# Fitting a nanobody to a surface of helix and loop

How does a binder cover an exposed tryptophan and neighboring leucines while also satisfying the charged side chains around them? That is the problem posed by this site on the UPF0102 protein KDA11_01125, from unclassified Candidatus Saccharibacteria. Every structure and binding change described here comes from a computational model, and none has been observed experimentally.

The target sequence, possibly one domain of the protein: MTNYSIGRYAEQVASEYLMNNGYKIVDRNWRTRWCEIDIVAHKNNCLYFCEVKYRKNTNHGHGLEYITKNKITKMQLSAELWVNTYSYEGDYSLSAISISGDNFILDSFIQSIT

The starting nanobody: QVQLVESGGGLVQAGDSLRLSCAASGRLDRIIAMGWFRQAPGKERERVASIFLRADVTDYADSVKGRFTISRDNAKRTLYLQMNTLKPEDTAVYYCAAGDRRGEDYWGQGTQVTVSS

The predicted pose of the binder on its target:
């Protein structure tokens, strides 16, 4: 499976998880020249800007190591651009989903990184 | 109304360094990001390096990591790209770009960089 198809499938797994947990998917693979957002989901009058990360290893280590201060800042700036582009004025949060292994198992879902 | 003017391009040999400059003028208060893009003959324009002006968060294409450095001088309203260890595959027209918080992008006219082997 190519890196492109792995990423696409991991994102699909993440979307299905969110929908099965009461989220509505508002946007996917939103790209500008400056930033990307994997999934925009909605639940309980709040938007969740979700980053999806796939790891080949099935280790239960620190699935959150990729969420550095720098990454959080990029995610926040991306969310701000989205909300301005679509004139959204409600609440929103930054979220993360970690998926790993050949079976694409969801390791973790952090609804709010704040 | 944002104007971007690139300079510093030229013909160099593989292994050389080159520094590009981008002078920015106009309504800069709404700009959230600036960066360098390049387009080689027959290829799509690709991002080389970018910087988010809040917190100076940088990002680089994998092909230039460790060789290129984006920086800026706010007093001079100038964006820089330091290009070290240049390779023939770095040959392209390099464009300065800026994005505002409403999704509008602004582009310079480009500066040619040619790296001979």
């Amino acid at each position: 499976m190519t890196n492109y198809s792995i990423g696409r499938y991991a994102e699909q797994v993440a979307s299905e998880y969110l929908m099965n947990n009461g989220y509505k998917i508002v946007d996917r693979n939103w790209r500008t020249r400056w930033c990307e957002i994997d999934i925009v989901a909605h639940k309980n009058n709040c938007l969740y800007f979700c980053e999806v990360k796939y790891r080949k290893n099935t280790n239960h280590g620190h699935g959150l190591e990729y969420i550095t201060k720098n990454k959080i800042t990029k995610m926040q700036l991306s969310a701000e651009l989205w909300v301005n582009t679509y004139s959204y004025e409600g609440d929103y949060s930054l979220s993360a989903i970690s998926i790993s292994g050949d079976n694409f198992i969801l390791d973790s879902f952090i609804q709010s990184i704040t | 109304q944002v104007q971007l003017v690139e300079s510093g391009g030229g013909l160099v040999q593989a292994g050389d360094s080159l520094r590009l400059s981008c002078a920015a003028s106009g309504r800069l208060d709404r700009i959230i990001a600036m960066g360098w893009f390049r387009q080689a003959p027959g290829k799509e324009r690709e991002r080389v390096a970018s910087i988010f002006l809040r917190a100076d968060v940088t990002d680089y294409a994998d092909s230039v990591k460790g060789r290129f450095t984006i920086s800026r001088d706010n007093a001079k309203r100038t964006l820089y790209l330091q290009m070290n260890t240049l390779k023939p595959e770095d040959t392209a027209v390099y464009y300065c770009a800026a994005g505002d918080r409403r999704g509008e992008d602004y582009w310079g006219q480009g500066t040619q960089v040619t790296v001979s082997s």

Residues are numbered sequentially along each chain, without an antibody numbering scheme. The target offers a loop carrying Arg33, Trp34 and Cys35, and a helical surface running from Asn70 to Thr85. Each variant is made from, and compared with, the best design so far, called the reference.

## The loop and the charges around it

After the binder's Ala33→Gly/Asp59→Glu mutations, does binding go down? Yes, it is predicted to. In the reference, Ala33 in CDR1 rests against target Trp34, and Asp59 in CDR2 forms a salt bridge with target Lys74. The variant removes a methyl group and lengthens the acid, but it has no reliable pose, and either change could be responsible.

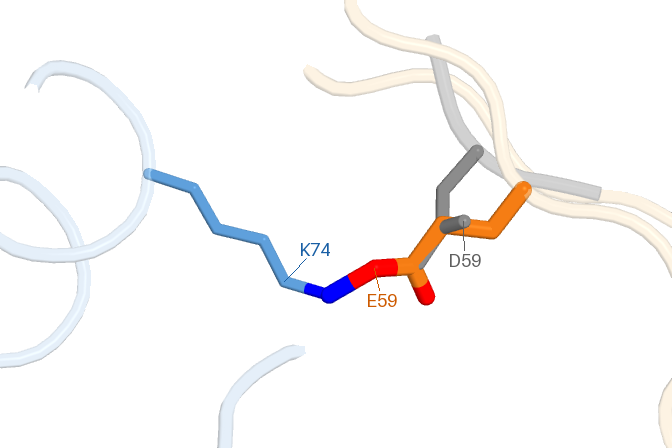
Asp59→Glu near target Lys74, with the old side chain gray, the new one orange and target residues blue. Here and below, any dashes link polar atoms that lie close in one sampled model; the text goes by what most predictions agree on, which may be fewer bonds.

Is complex formation favored or disfavored by Asp105→Val in CDR3? Disfavored, the model says. Asp105 lies against target Arg33, pairs with its charge and hydrogen-bonds to target Trp34. The variant cannot be placed with confidence, but valine's side chain can make neither polar interaction, which may explain the loss.

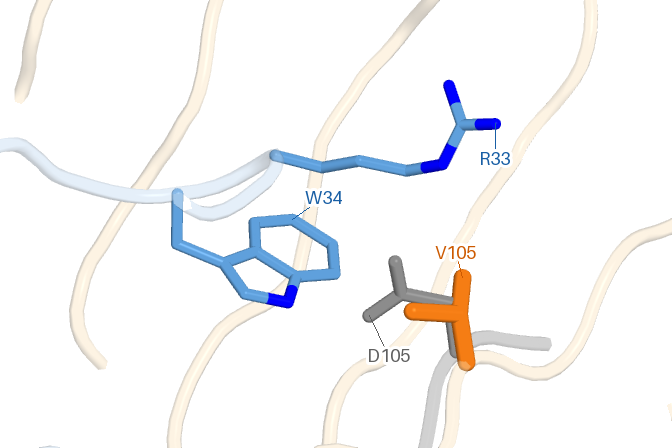
Asp105→Val with target Arg33 and Trp34.

Is Val57→Gln/Asp105→Phe harmful or helpful? Harmful, by prediction. Val57 in CDR2 sits against target Thr73 and Lys74, and glutamine makes that position polar, while phenylalanine again strips position 105 of its polar group. No dependable pose emerges, and the two effects cannot be separated.

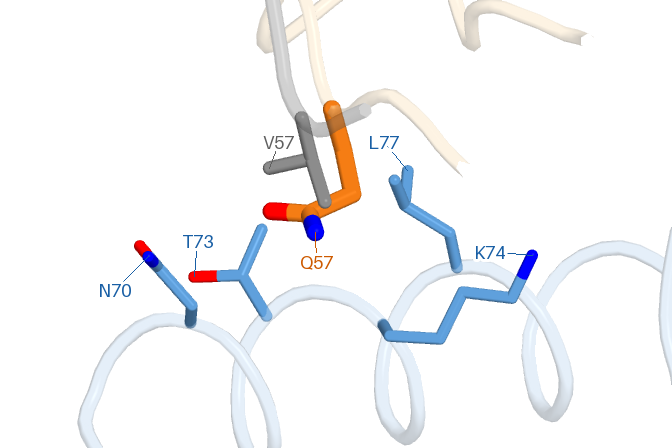
Val57→Gln with target Asn70, Thr73, Lys74 and Leu77.

Does Ala33→Trp/Asp59→Glu do anything to binding at all? Yes, it greatly weakens predicted binding. The pose is uncertain, though an indole plausibly cannot fit where alanine meets target Trp34. The earlier Glu59 variant, with glycine at 33, suffers less, which suggests that bulk here adds to the damage.

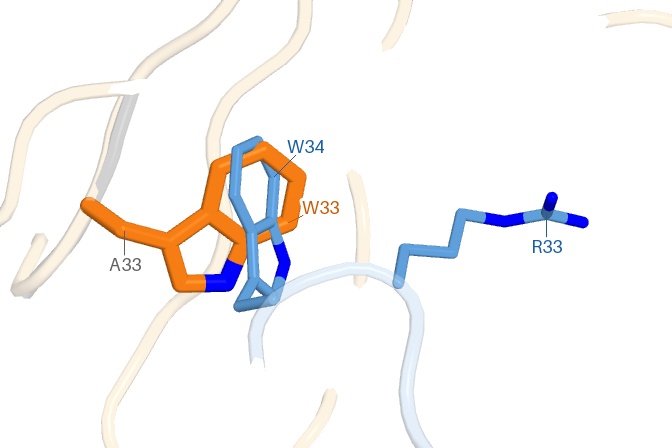
Ala33→Trp with target Arg33 and Trp34, the variant laid onto the earlier design's pose.

With Ala33→Lys alone, does binding fall? Yes, the model expects a steep fall. Lysine puts a long, charged chain where a methyl group touches target Trp34, and no convincing pose remains. Crowding would account for both this result and the tryptophan one.

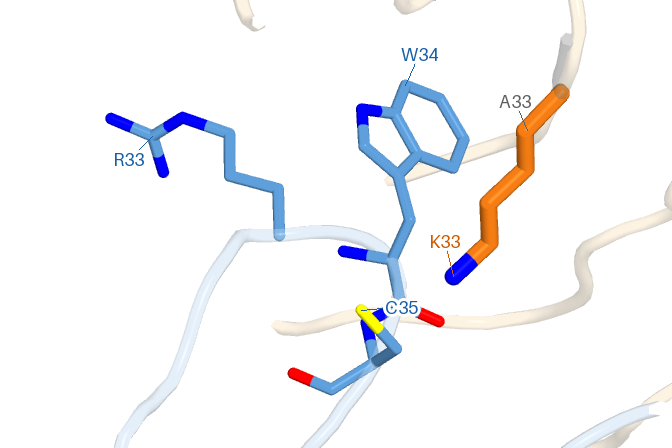
Ala33→Lys with target Arg33, Trp34 and Cys35, the variant laid onto the earlier design's pose.

Does Asp59→Trp favor or disfavor the complex? It is computed to disfavor it. The variant's placement is unresolved, but tryptophan is bulky and has no negative charge to offer target Lys74. Losing that salt bridge is a likely contributor.

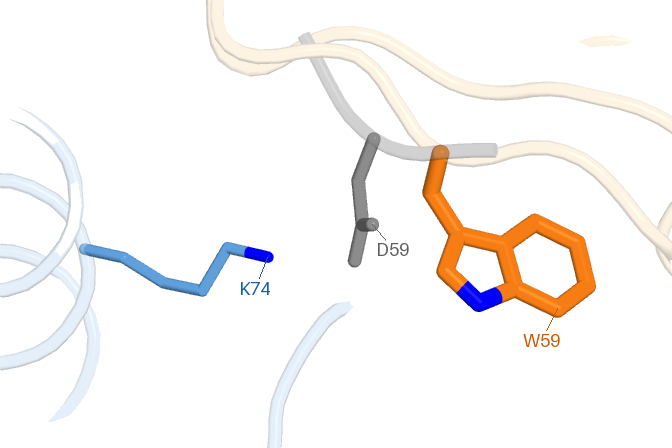
Asp59→Trp beside target Lys74.

## The helical surface

Does Ile32→Val in CDR1 hurt or help? Neither, apparently: predicted binding stays about level. Ile32 reaches target Leu81, whereas the shorter valine makes no lasting contact. That hydrophobic touch seems dispensable, and the reference keeps isoleucine.

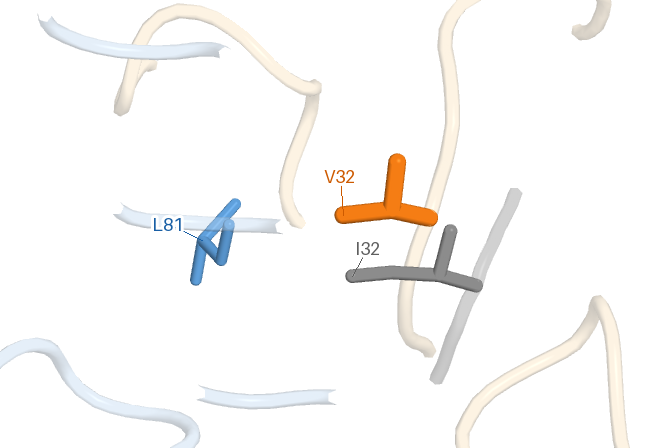
Ile32→Val near target Leu81.

Does Val57→Ile/Arg101→Asn have any effect on binding? Yes, it strengthens it in the model, and this variant becomes the reference. Isoleucine keeps valine's contacts with target Thr73 and Lys74 and extends to Asn70. In CDR3, Arg101 only grazes target Leu81 and Asn84, while Asn101 makes a backbone hydrogen bond with Asn84.

The binder's Phe52 also gains contact with target Lys74, and its Arg54 with target Thr73. A closer fit along the helix may explain the gain, but neither mutation can be credited alone.

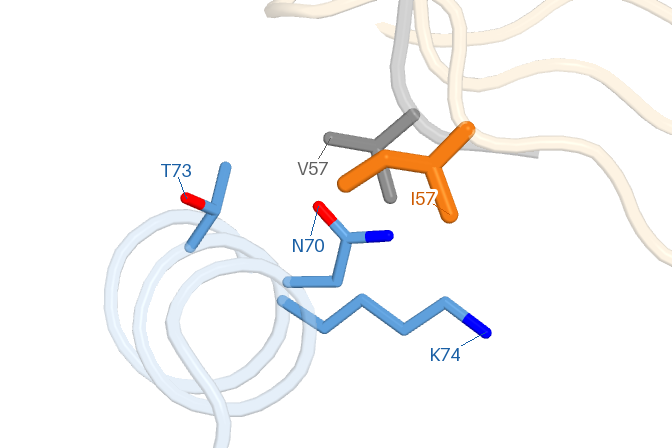
Val57→Ile with target Asn70, Thr73 and Lys74.

After Ile57→Trp, does binding drop? Yes, a drop is predicted. Tryptophan still meets target Asn70 and Lys74, but both it and the binder's Arg54 lose touch with target Thr73. A compact, branched side chain seems to follow this surface better than a broad ring.

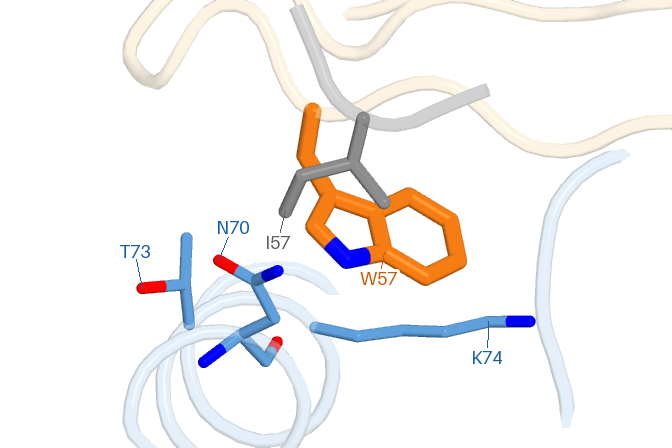
Ile57→Trp with target Asn70, Thr73 and Lys74.

## Around the target's tryptophan

Is complex formation favored or disfavored by Gly99→Ala in CDR3? Strongly disfavored, according to the model. Gly99 only brushes target Trp34, and the alanine variant yields no trustworthy pose. The contacts do not explain why one methyl group costs so much.

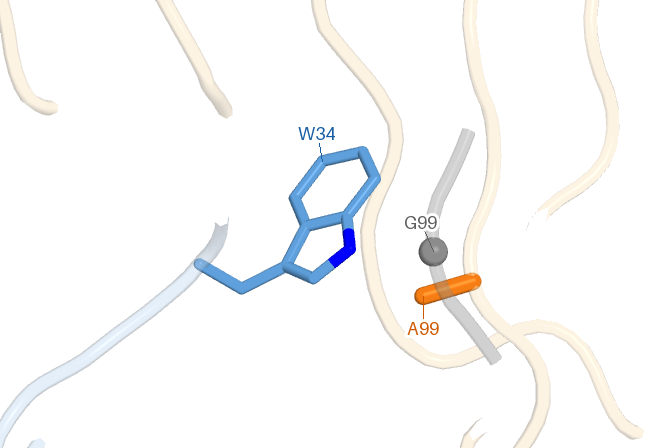
Gly99→Ala beside target Trp34.

Is Phe52→Trp in CDR2 harmful or helpful? Helpful, by prediction, and it is carried into the reference. Phenylalanine touches target Trp34, Lys74 and Leu77. Tryptophan keeps Trp34 and Leu77 and exchanges Lys74 for Cys35.

Elsewhere, the binder's Arg54 loses contact with target Thr73 and Leu77, and Asn101 loses its hydrogen bond with target Asn84. The larger ring may cover the nonpolar patch between loop and helix well enough to outweigh these losses.

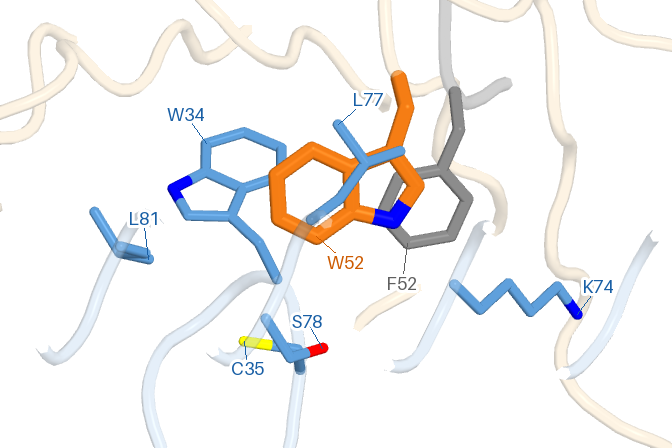
Phe52→Trp with target Trp34, Cys35, Lys74, Leu77, Ser78 and Leu81.

Does Ala97→Met do anything to binding? Yes, modeled binding becomes far weaker. Ala97, at the base of CDR3, lies directly against target Trp34. There is no reliable pose to inspect, but methionine may take up space that the target's ring needs.

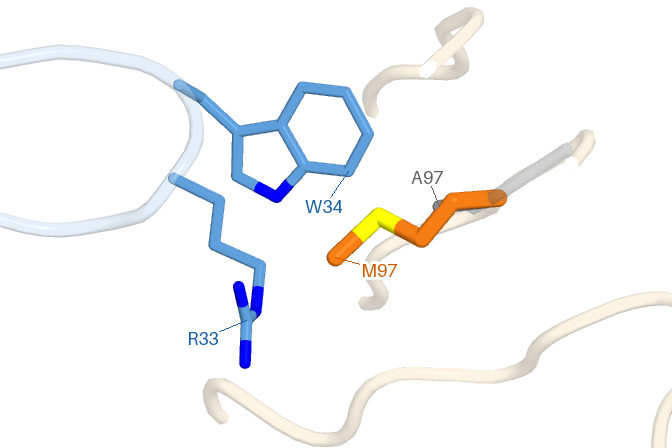
Ala97→Met with target Arg33 and Trp34.

Following Asp59→Pro/Ala98→Thr, does binding go down? Yes, sharply, in the prediction. Proline removes the charge partner of target Lys74 and constrains the backbone, while threonine enlarges a CDR3 residue at the fringe of target Trp34. The pose is uncertain, and the blame cannot be divided.

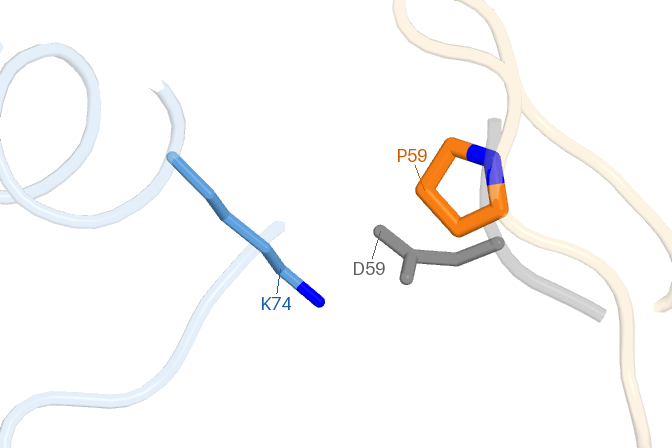
Asp59→Pro near target Lys74.

Does Gly99→Leu favor or disfavor the complex? It is predicted to favor it, and the variant becomes the reference. Where glycine hardly reaches target Trp34, leucine nestles against both Trp34 and Leu81. The binder's framework Arg47 gains a hydrogen bond to the backbone of target Trp34, and Asn101 recovers its bond with target Asn84, although Ile32 leaves target Leu81.

Why should leucine gain where alanine loses? Perhaps only the longer chain reaches enough nonpolar surface to repay the loss of glycine's flexibility. Alanine was also tried before Trp52 was present, so the comparison is imperfect.

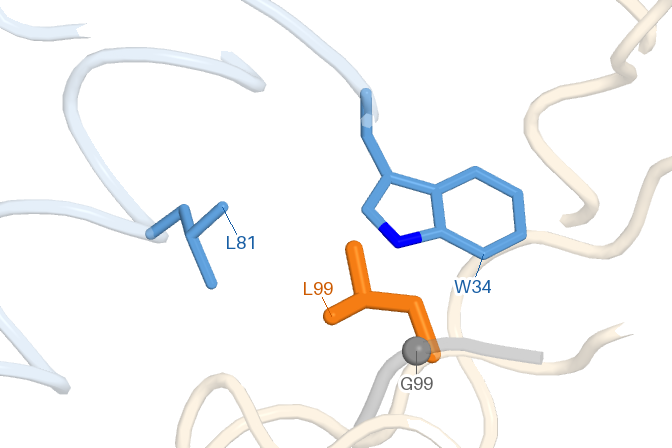
Gly99→Leu with target Trp34 and Leu81.

## CDR3 and the neighboring surface

Is Asp105→Thr harmful or helpful? Neither, as far as the model can tell, so aspartate stays. Threonine gives up the salt bridge with target Arg33, but keeps the hydrogen bond to target Trp34 and also leans on that residue. Valine has a similar shape without the hydroxyl and fares worse in the starting design, so hydrogen bonding may matter more here than charge.

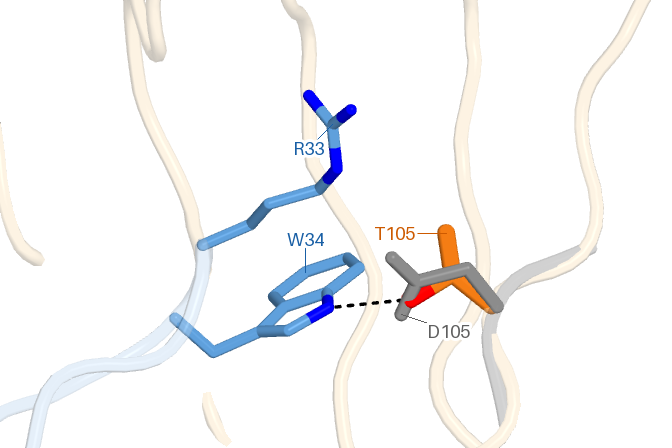
Asp105→Thr with target Arg33 and Trp34.

Does Glu104→Arg in CDR3 change binding at all? Not really; it is computed to be about neutral and is not kept. Neither side chain holds a contact with the target, which probably explains why reversing the charge matters so little.

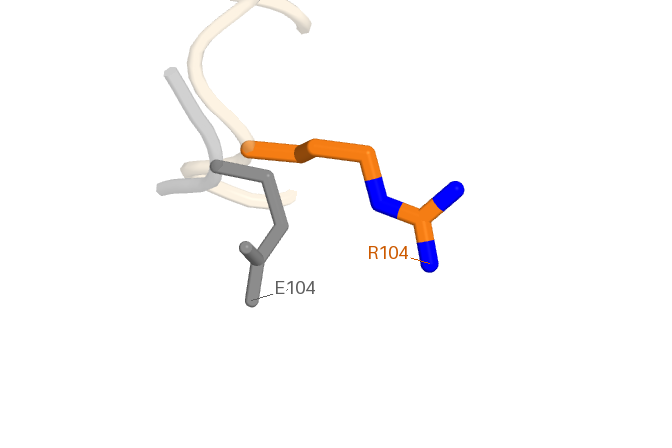
Glu104→Arg, with no target residue close enough to be drawn.

After the binder's Gly35→Asn mutation in CDR1, does binding decline? Yes, a large decline is expected. Gly35 is only just in touch with target Trp34, and the variant has no settled pose. Glycine's lack of a side chain may be what leaves room for the ring.

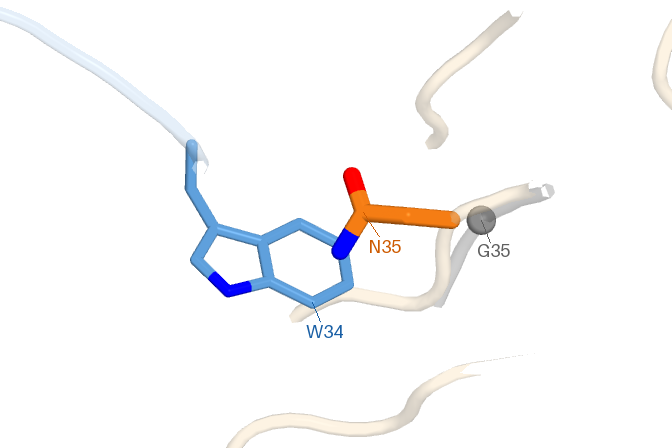
Gly35→Asn beside target Trp34, the variant laid onto the earlier design's pose.

Is complex formation favored or disfavored by Gly35→Ile/Leu99→Trp? Heavily disfavored, the model predicts. Both mutations add bulk near target Trp34, and the second replaces the leucine that spans target Trp34 and Leu81. No pose can be trusted. Crowding at binder position 35 would fit the asparagine result, leaving the effect of Trp99 itself unknown.

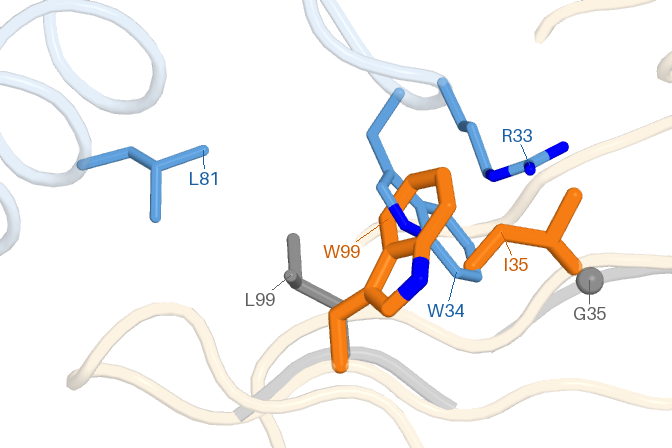
Gly35→Ile/Leu99→Trp with target Arg33, Trp34 and Leu81, the variant laid onto the earlier design's pose.

Does Gly103→Ile in CDR3 hurt or help? It hurts predicted binding badly. Glycine merely skims target Leu81, whereas isoleucine presses against Leu81 and Asn84. However, the binder's Trp52 loses target Cys35, and Asn101 loses its hydrogen bond with target Asn84. The branched residue may reshape CDR3, gaining local contact at the expense of the wider fit.

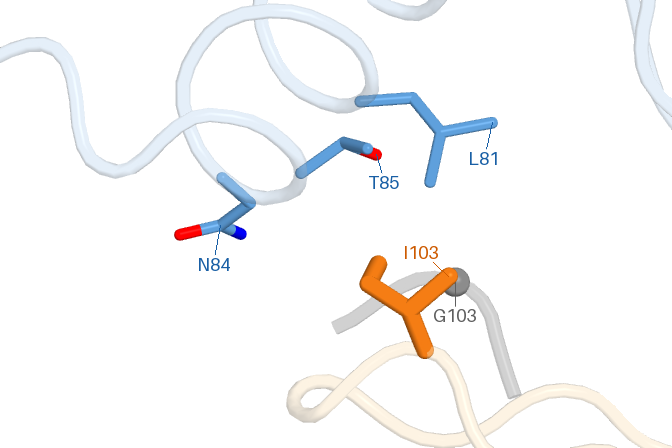
Gly103→Ile with target Leu81, Asn84 and Thr85.

## What this surface asks of a binder

The best design carries Phe52→Trp/Val57→Ile/Gly99→Leu/Arg101→Asn. It is predicted to bind far better than the starting nanobody, with moderate confidence in the modeled interface.

Its sequence: QVQLVESGGGLVQAGDSLRLSCAASGRLDRIIAMGWFRQAPGKERERVASIWLRADITDYADSVKGRFTISRDNAKRTLYLQMNTLKPEDTAVYYCAALDNRGEDYWGQGTQVTVSS

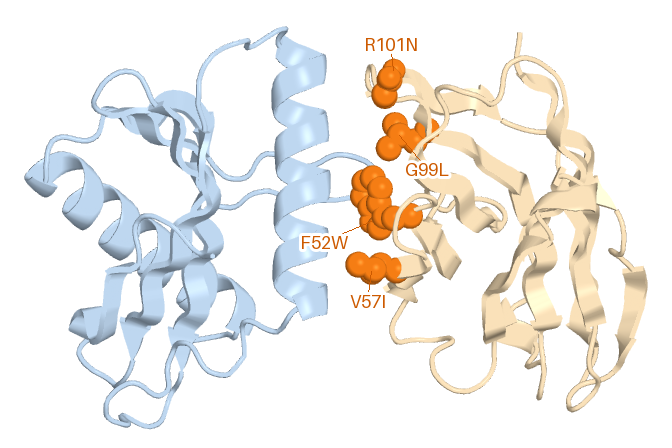
The whole final complex, with the target pale blue, the binder pale orange and side chains that differ from the start shown as orange spheres.

The predictions favor a pocket for target Trp34, with small binder residues at Ala33, Gly35 and Ala97 and further packing from Phe37 and Ser50. They favor larger hydrophobic residues where the loop meets the helix: Trp52 reaching target Cys35 and Leu77, and Leu99 reaching target Leu81. Along the helix, they favor a compact, branched residue at 57 against target Thr73 and Lys74, with Ile57 and Asn101 supported only as a pair.

Around this core, the predictions favor Asp59 opposite target Lys74 and a hydrogen-bonding residue, aspartate or threonine, at 105. The model also retains Arg54 paired with target Glu80, Trp107 against target Arg33 and Arg47 bonded to the backbone of target Trp34, though no variant tests these. Binder positions 32 and 104 tolerate the changes tried. The predictions argue against bulk at binder positions 33, 35, 97 and 103, tryptophan at 57 or 59, alanine at 99, and a purely nonpolar side chain at 105.